# Tuning an antibody Fv against a DNA-packaging protein

The target is a DNA-packaging protein from Bacillota, possibly one domain of it: MDQLLQKIKTSLRIKHDKLDDELLATIEAALIDLKLGGIHKLDVDDALIYRAIQLYCKASYGMAGEASDKYQASYDMLKVSLALAGDYNGYT

The starting antibody Fv, with each chain numbered sequentially: VH: EVQLVQSGAEVKKPGESLKISCKGSGYNFKGYHIGWVRQMPGKGLEWMGIINPFNSETRYSPSFQGQVTISADKSITTAYLQWSSLKASDTAMYYCARVHYSFTMDLAYWGQGTLVTVSS VL: DIVMTQTPLSSPVTLGQPASISCRSSQSLVEFNGNNLLSWLQQRPGQPPRLLIYKASNRASGVPDRFSGSGAGTDFTLKISRVEAEDVGVYYCMQSDELPLTFGGGTKVEIK

A model of the two together, with the target as the first chain:
Amino acid sequence: MDQLLQKIKTSLRIKHDKLDDELLATIEAALIDLKLGGIHKLDVDDALIYRAIQLYCKASYGMAGEASDKYQASYDMLKVSLALAGDYNGYT
Amino acid sequence: EVQLVQSGAEVKKPGESLKISCKGSGYNFKGYHIGWVRQMPGKGLEWMGIINPFNSETRYSPSFQGQVTISADKSITTAYLQWSSLKASDTAMYYCARVHYSFTMDLAYWGQGTLVTVSS
Amino acid sequence: DIVMTQTPLSSPVTLGQPASISCRSSQSLVEFNGNNLLSWLQQRPGQPPRLLIYKASNRASGVPDRFSGSGAGTDFTLKISRVEAEDVGVYYCMQSDELPLTFGGGTKVEIK
């Protein structure tokens, strides 16, 4: 989790610690949302799981309006794709 | 600091509609899932469903699917539980609860409850 | 649905003595990362439930250290090392491994 938090902060260009608790909560909310969407391989070191978390966080902490909506849409599309993929939907 | 404040007690008749509310404060409302739990008089706890205010996606317990509607309005940091037609068997205490941090759907912060009484 | 079986139904205890509550799940609660997704809730008379223990053994913020959780897989235990008057109430286990979330039937702890 700490390594993931730092990667997300870098991706969001956040250089301070004032949002750390909220970012961790947002990361956990993304993982819960993926689980509820039928994604069972929730390995944060997996590139597509990381990308989904990144998109979720960008949608939550990005600029309001059109940019935020684009990240939300990208997350939703990726989530659907992962839910249909055997490697992610509880095949193992 | 984290607070979930629910709407007040309701006395209704069978067939009437009802929407009760749960207002979150002291945290980033869209960052956490909200669950609803029923407790019938003198009975245990029953999970009704959960909503992610981030995207408004909901999941219902099979026992409550089609019986209630869960929704949220993140602009006023409020979650809702709604019936279109109440039954006497809906008489119960209803709690909202916020999910905990730890990559779990644990219900860590609870509202004070809304007593709903449905009688002829 | 994961069935949660909780024993005993009632646990009358003498002040200052230990109490122990058992919870058994119908399937393993271990998730992909190795955590046991079992929680314990306390409901004092006339109050909403309160999270005591999460992930089988972690105390929630503000919970006294006389409360401890243990167990793994399908068998879990909540212990109160020295029961105090404020511990009277009903205790529930809850699994959060899969939907629907399900609760044990509750254990009433009371002072005898």

Nothing here rests on a binding experiment; every structure and outcome is a computed prediction.

## 1. Heavy-chain Ser102Asn

Heavy-chain Ser102Asn is predicted to be neutral. This CDR-H3 residue hydrogen-bonds to target Glu28 through its backbone, and asparagine keeps that bond, which may be why the swap matters so little. Neighboring heavy-chain Tyr101 loses contact with target Ala25. The starting design remains the current lead.

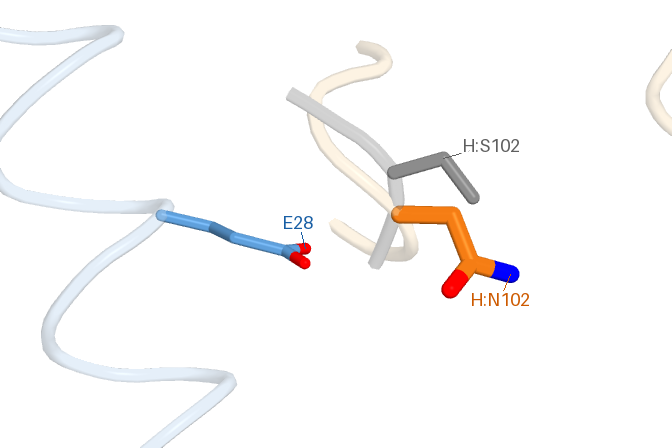
Heavy-chain Ser102Asn beside target Glu28, with the old side chain in gray, the new one in orange and the target in blue. In every panel, a dashed line is a polar contact in that particular model; the discussion ignores those that don't recur across predictions.

## 2. Heavy-chain Arg59Asn and Tyr101Asp

Together, heavy-chain Arg59Asn and Tyr101Asp are predicted to weaken binding. In the current lead, Arg59 in CDR-H2 hydrogen-bonds to the backbone of target Leu36, while Tyr101 in CDR-H3 rests against target Ala25 and Glu28. The mutant cannot be placed reliably on the target. Asparagine may be too short for the bond, or aspartate may repel Glu28.

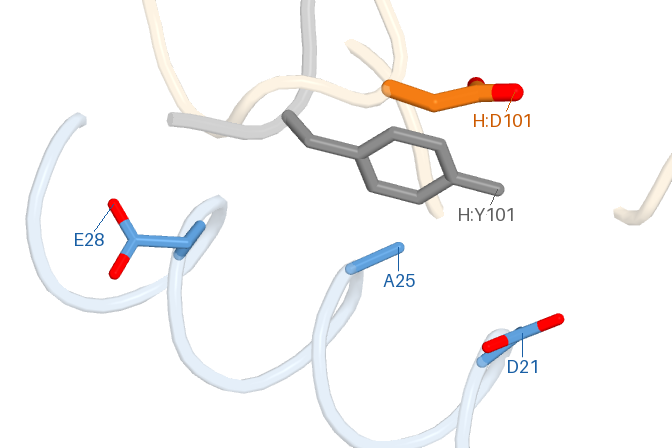
Heavy-chain Tyr101Asp with target Asp21, Ala25 and Glu28.

## 3. Heavy-chain Gly31Asn and Ser102Lys

Combining heavy-chain Gly31Asn and Ser102Lys is expected to enhance affinity. In CDR-H1, Gly31 only grazes target Ala25 and Ala29, whereas asparagine supplies an amide that hydrogen-bonds to target Tyr61. Lys102 gives up the backbone bond to target Glu28 and just brushes that residue.

Elsewhere, heavy-chain Ile50 settles against target Leu36 and heavy-chain His100 against target Glu28 and Ala29, while heavy-chain Tyr101 leaves target Ala25. The added bond and packing plausibly help, though neither change can be credited alone. Both carry forward.

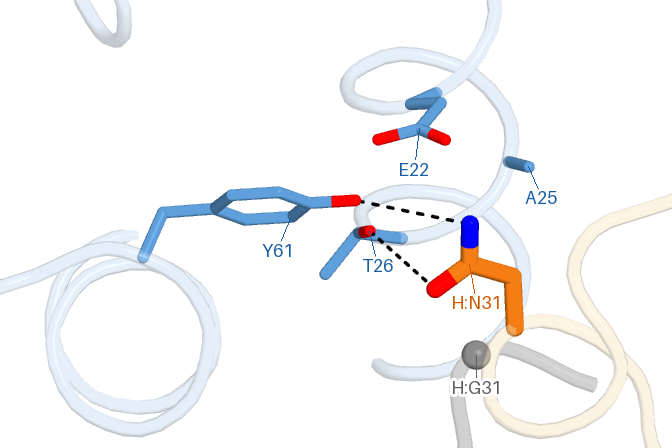
Heavy-chain Gly31Asn with target Glu22, Ala25, Thr26 and Tyr61.

## 4. Heavy-chain Arg59Tyr

Heavy-chain Arg59Tyr is predicted to be strongly deleterious. Arginine both lies against target Leu36 and hydrogen-bonds to its backbone. The mutant has no trustworthy bound structure, but a rigid ring probably cannot reproduce what arginine's long, flexible side chain does here.

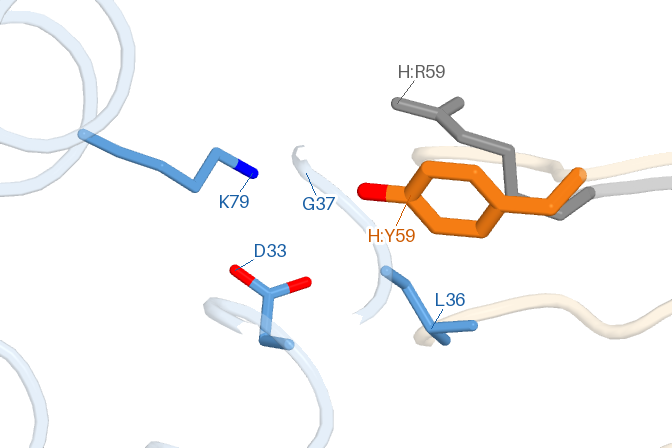
Heavy-chain Arg59Tyr with target Asp33, Leu36, Gly37 and Lys79.

## 5. Light-chain Glu98Asp

Light-chain Glu98Asp is predicted to strengthen binding and joins the current lead. This CDR-L3 change shortens the side chain and keeps its charge, and both versions only skim target His40. Heavy-chain Tyr101 gains a backbone hydrogen bond to target Glu28, but the local contacts do not explain the gain.

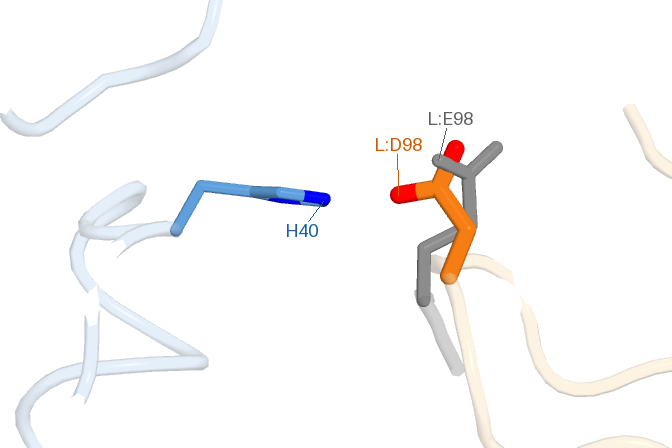
Light-chain Glu98Asp near target His40.

## 6. Heavy-chain Glu57Tyr and Phe103Ala

The mutant with heavy-chain Glu57Tyr and Phe103Ala is superior by the score and becomes the current lead. In CDR-H2, Glu57 makes only marginal contact with target Asp33 and Lys79. Tyrosine lies across target Leu36 and Gly37 and hydrogen-bonds to the Leu36 backbone. In CDR-H3, Phe103 contacts target Met1, Leu24, Glu28 and Leu31; alanine retains only the Glu28 contact, including its backbone hydrogen bond.

Heavy-chain Lys30 also gains a bond to the backbone of target Ser60, and heavy-chain Met105 meets target Leu36, while heavy-chain His100 loses its packing. Better coverage of hydrophobic Leu36 may outweigh the losses, although the two changes cannot be separated here.

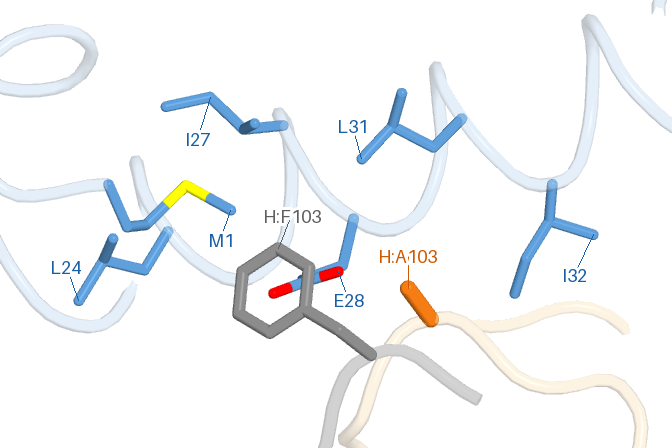
Heavy-chain Phe103Ala with target residues including Met1, Leu24, Glu28 and Leu31.

## 7. Heavy-chain Asn52His and Met105Phe

Heavy-chain Asn52His with Met105Phe is expected to reduce affinity sharply. Asn52 in CDR-H2 hydrogen-bonds to target Asp33 and Tyr56, and Met105 in CDR-H3 fits against target Ile32, Lys35 and Leu36. No dependable binding mode emerges for the mutant. Either of the bulkier, stiffer side chains could be crowding a close fit.

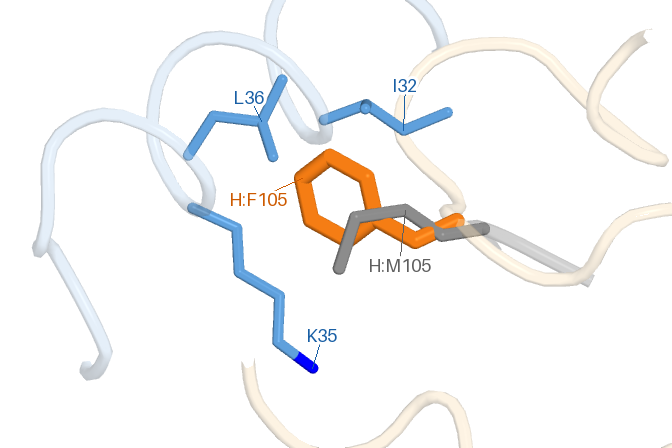
Heavy-chain Met105Phe, laid onto the earlier design's pose, with target Ile32, Lys35 and Leu36.

## 8. Heavy-chain Tyr32Leu

Heavy-chain Tyr32Leu is inferior to the current lead by the score. The CDR-H1 tyrosine leans on target Ala25, while leucine finds no consistent partner, suggesting that it lacks the reach to cover this small helical residue. Heavy-chain Ala103 also loses its backbone bond to target Glu28.

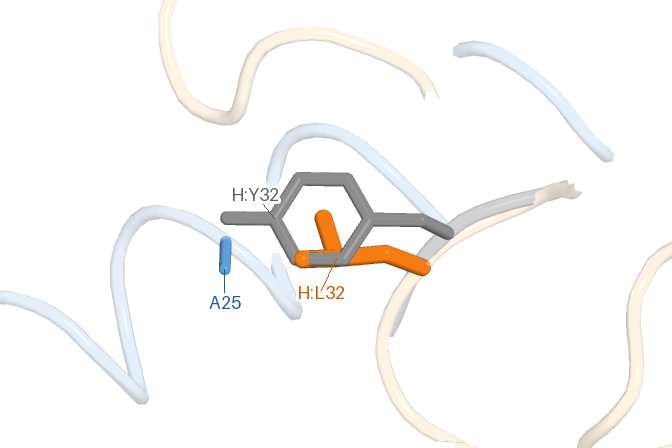
Heavy-chain Tyr32Leu next to target Ala25.

## 9. Heavy-chain Tyr57Ile and light-chain Leu37Tyr

Pairing heavy-chain Tyr57Ile with light-chain Leu37Tyr is predicted to weaken binding greatly. Isoleucine has no hydroxyl to replace tyrosine's bond to the backbone of target Leu36. Light-chain Leu37, in CDR-L1, scarcely reaches target Lys35, and a larger ring might disturb the surrounding loops. The mutant's placement is uncertain, so both explanations are tentative.

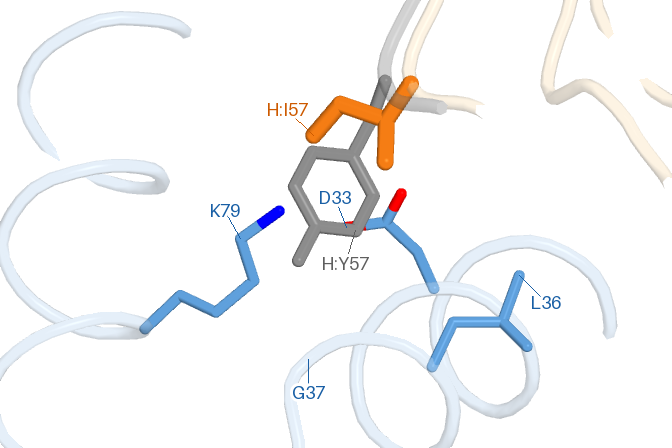
Heavy-chain Tyr57Ile with target Asp33, Leu36, Gly37 and Lys79.

## 10. Heavy-chain Asn52Tyr and light-chain Asp97Glu

Heavy-chain Asn52Tyr plus light-chain Asp97Glu is predicted to be highly deleterious. In the current lead, Asn52 bonds to target Asp33 and Tyr56, while Asp97 in CDR-L3 holds target Lys35 through a salt bridge and a backbone hydrogen bond. Such polar contacts are sensitive to distance, so either longer side chain could spoil them. There is no reliable complex to show which.

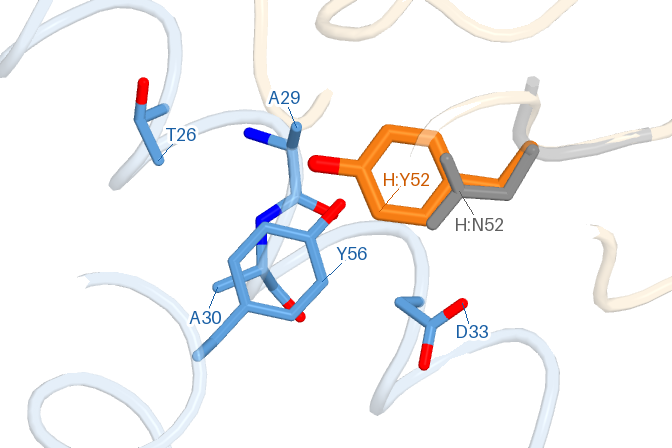
Heavy-chain Asn52Tyr, laid onto the earlier design's pose, with target residues including Ala29, Asp33 and Tyr56.

## 11. Heavy-chain Phe54Tyr and Tyr57Arg

The mutant carrying heavy-chain Phe54Tyr and Tyr57Arg is far inferior by the score. Phe54 in CDR-H2 sits against target Tyr56, Ala59 and Ser60; tyrosine adds a hydrogen bond to the Ala59 backbone but loses the Tyr56 contact. Arg57 leaves target Leu36 and Gly37 for a salt bridge with target Asp76, close to the positive charge of target Lys79. The new polar contacts apparently fail to repay the lost packing.

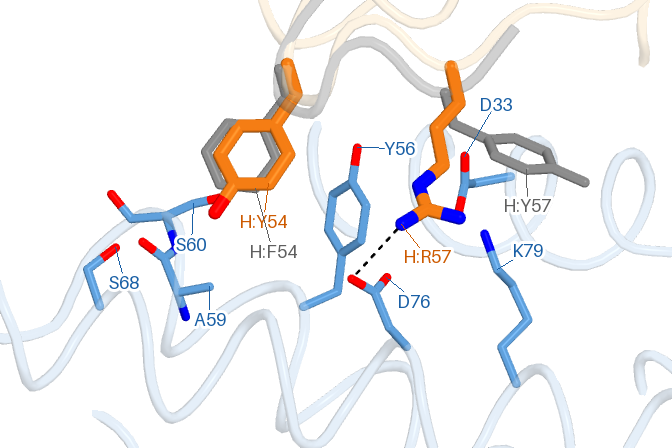
Heavy-chain Phe54Tyr and Tyr57Arg with target residues including Tyr56, Ala59, Ser60, Asp76 and Lys79.

## 12. Heavy-chain Tyr57Arg

Heavy-chain Tyr57Arg alone is expected to reduce affinity. Arginine again trades the contacts with target Leu36 and Gly37 for a salt bridge to target Asp76, whose value nearby target Lys79 probably offsets. Heavy-chain Lys30 also loses its bond to target Ser60. The drop is smaller than in mutant 11, suggesting that Phe54Tyr adds its own cost in that pairing.

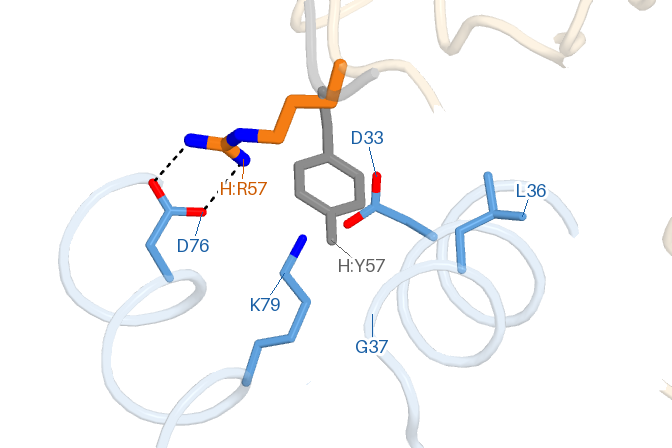
Heavy-chain Tyr57Arg with target Asp33, Leu36, Gly37, Asp76 and Lys79.

## 13. Light-chain Ser96Gln

Light-chain Ser96Gln is predicted to weaken binding severely. This CDR-L3 serine hardly contacts target Lys35, whereas glutamine makes a backbone hydrogen bond to it. The heavy chain responds too: its Tyr101 gains packing against target Glu28, Leu31 and Ile32, but its Tyr57 leaves target Gly37, and its Lys30 and Ala103 lose their bonds to target Ser60 and Glu28, respectively. The larger side chain may shift the wider interface at a cost that exceeds the local gain.

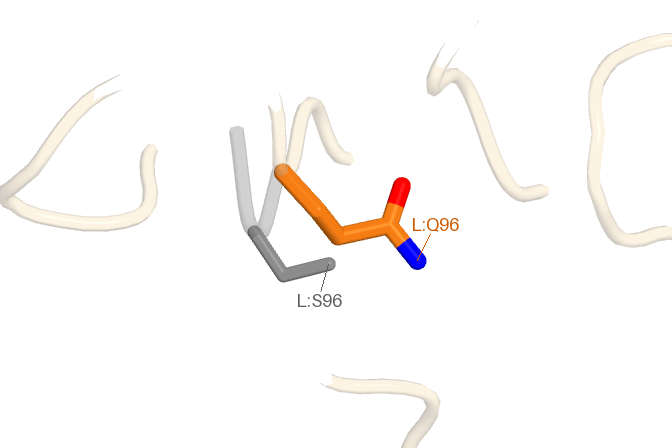
Light-chain Ser96Gln, with no target residue close enough to be drawn.

## 14. Heavy-chain Asn52Phe and Tyr57Phe

Heavy-chain Asn52Phe and Tyr57Phe together are expected to reduce affinity greatly. Phenylalanine's side chain cannot make the hydrogen bonds of Asn52 to target Asp33 and Tyr56, or that of Tyr57 to the backbone of target Leu36. The mutant's bound geometry is unresolved, and this pair alone does not reveal which loss matters.

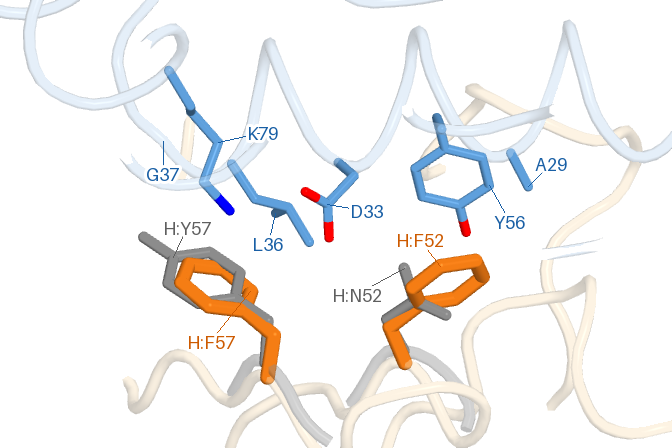
Heavy-chain Asn52Phe and Tyr57Phe, laid onto the earlier design's pose, with target residues including Asp33, Leu36, Gly37 and Tyr56.

## 15. Heavy-chain Asn52Gly and Arg59Tyr

With heavy-chain Asn52Gly and Arg59Tyr, the design is far inferior by the score. Glycine removes the amide that bonds to target Asp33 and Tyr56, and tyrosine replaces the arginine that holds target Leu36. No convincing complex is obtained. Because Arg59Tyr alone is already very costly in mutant 4, this says little about the glycine.

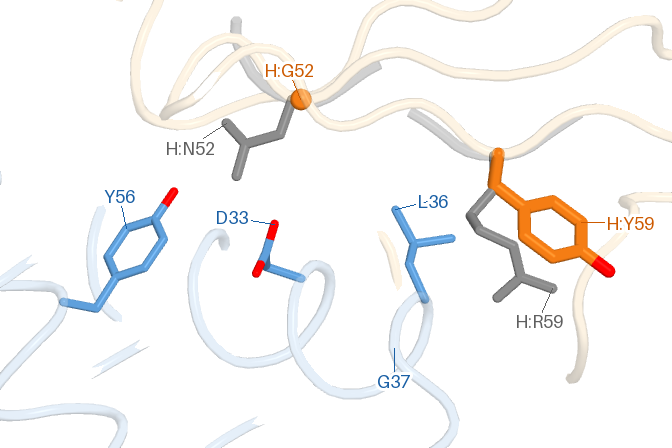
Heavy-chain Asn52Gly and Arg59Tyr, laid onto the earlier design's pose, with target Asp33, Leu36, Gly37 and Tyr56.

## 16. Heavy-chain Tyr57Phe

Heavy-chain Tyr57Phe by itself is predicted to be neutral, and the current lead keeps tyrosine. Phenylalanine loses the hydrogen bond but still covers target Leu36 and Gly37, so the ring seems to matter more than the hydroxyl. That points to Asn52Phe as the main liability in mutant 14, and makes the missing hydroxyl an unlikely explanation for mutant 9.

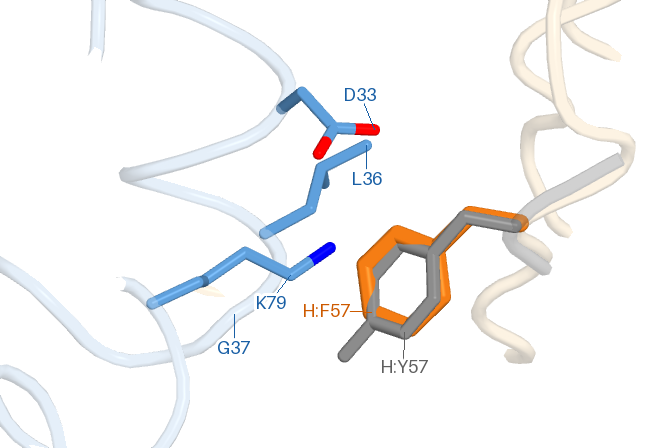
Heavy-chain Tyr57Phe with target Asp33, Leu36, Gly37 and Lys79.

## 17. Heavy-chain Tyr101Gly

Heavy-chain Tyr101Gly is predicted to be beneficial and is kept. Tyrosine and glycine alike make only glancing contact with target Glu28. Heavy-chain Asn55 and Ala103 lose hydrogen bonds to target Asp33 and Glu28, respectively, so the contacts do not account for the improvement. Perhaps shedding an underused ring lets CDR-H3 relax.

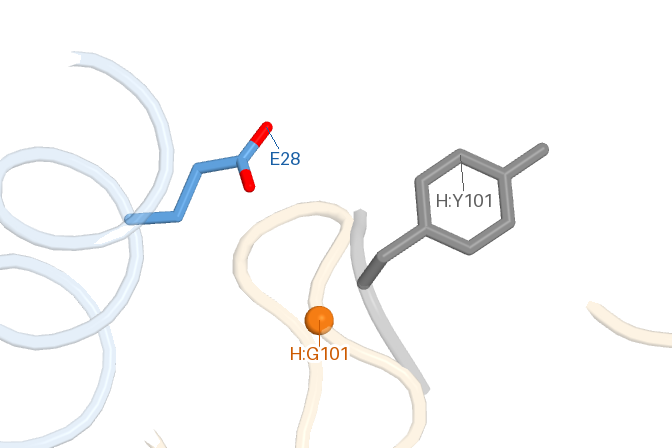
Heavy-chain Tyr101Gly beside target Glu28.

## What this target wants from a binder

Mutant 17 is the best design overall, far superior to the start by the score, and its interface is modelled with confidence. It carries heavy-chain Gly31Asn, Glu57Tyr, Tyr101Gly, Ser102Lys and Phe103Ala, plus light-chain Glu98Asp.

Its sequence: VH: EVQLVQSGAEVKKPGESLKISCKGSGYNFKNYHIGWVRQMPGKGLEWMGIINPFNSYTRYSPSFQGQVTISADKSITTAYLQWSSLKASDTAMYYCARVHGKATMDLAYWGQGTLVTVSS VL: DIVMTQTPLSSPVTLGQPASISCRSSQSLVEFNGNNLLSWLQQRPGQPPRLLIYKASNRASGVPDRFSGSGAGTDFTLKISRVEAEDVGVYYCMQSDDLPLTFGGGTKVEIK

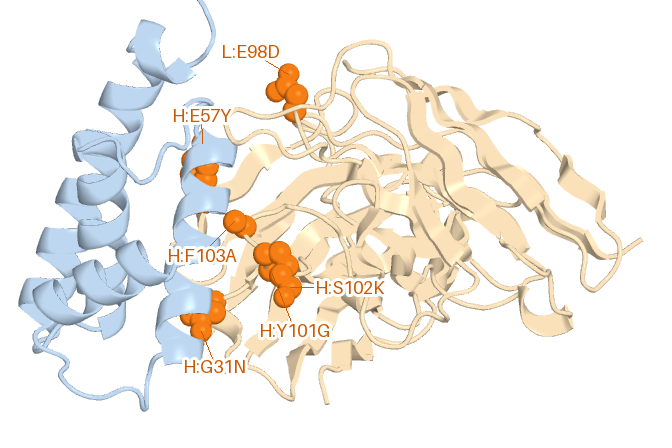
The whole final complex, with the target in pale blue, the binder in pale orange and side chains that differ from the start as orange spheres.

The predictions favor a binder that covers the target helix from Glu22 to Gly37, especially Leu36. Heavy-chain Ile50, Tyr57, Arg59 and Met105 and light-chain Leu99 all surround that leucine. An aromatic ring is favored at heavy-chain position 57, with the hydroxyl optional, and arginine at heavy-chain position 59, where it bonds to the target backbone.

They also favor keeping compact polar anchors: heavy-chain Asn52 for target Asp33 and Tyr56 and, less certainly, light-chain Asp97 for target Lys35. Both are changed only in double mutants. At the edges, the preferred designs retain heavy-chain Tyr32 and place heavy-chain Phe54 against target Tyr56, Ala59 and Ser60. In the final model, heavy-chain Asn28 and Asn31 bond to target Glu22, and heavy-chain Lys30 to target Ser60. Small residues suffice at heavy-chain positions 101 and 103, while the backbone of heavy-chain Lys102 engages target Glu28.

The predictions argue against rings at heavy-chain position 52, tyrosine at heavy-chain 59, arginine at heavy-chain 57, leucine at heavy-chain 32 and glutamine at light-chain 96. An extra hydrogen bond or salt bridge is not favored when it comes at the expense of the packing around target Leu36 and Gly37.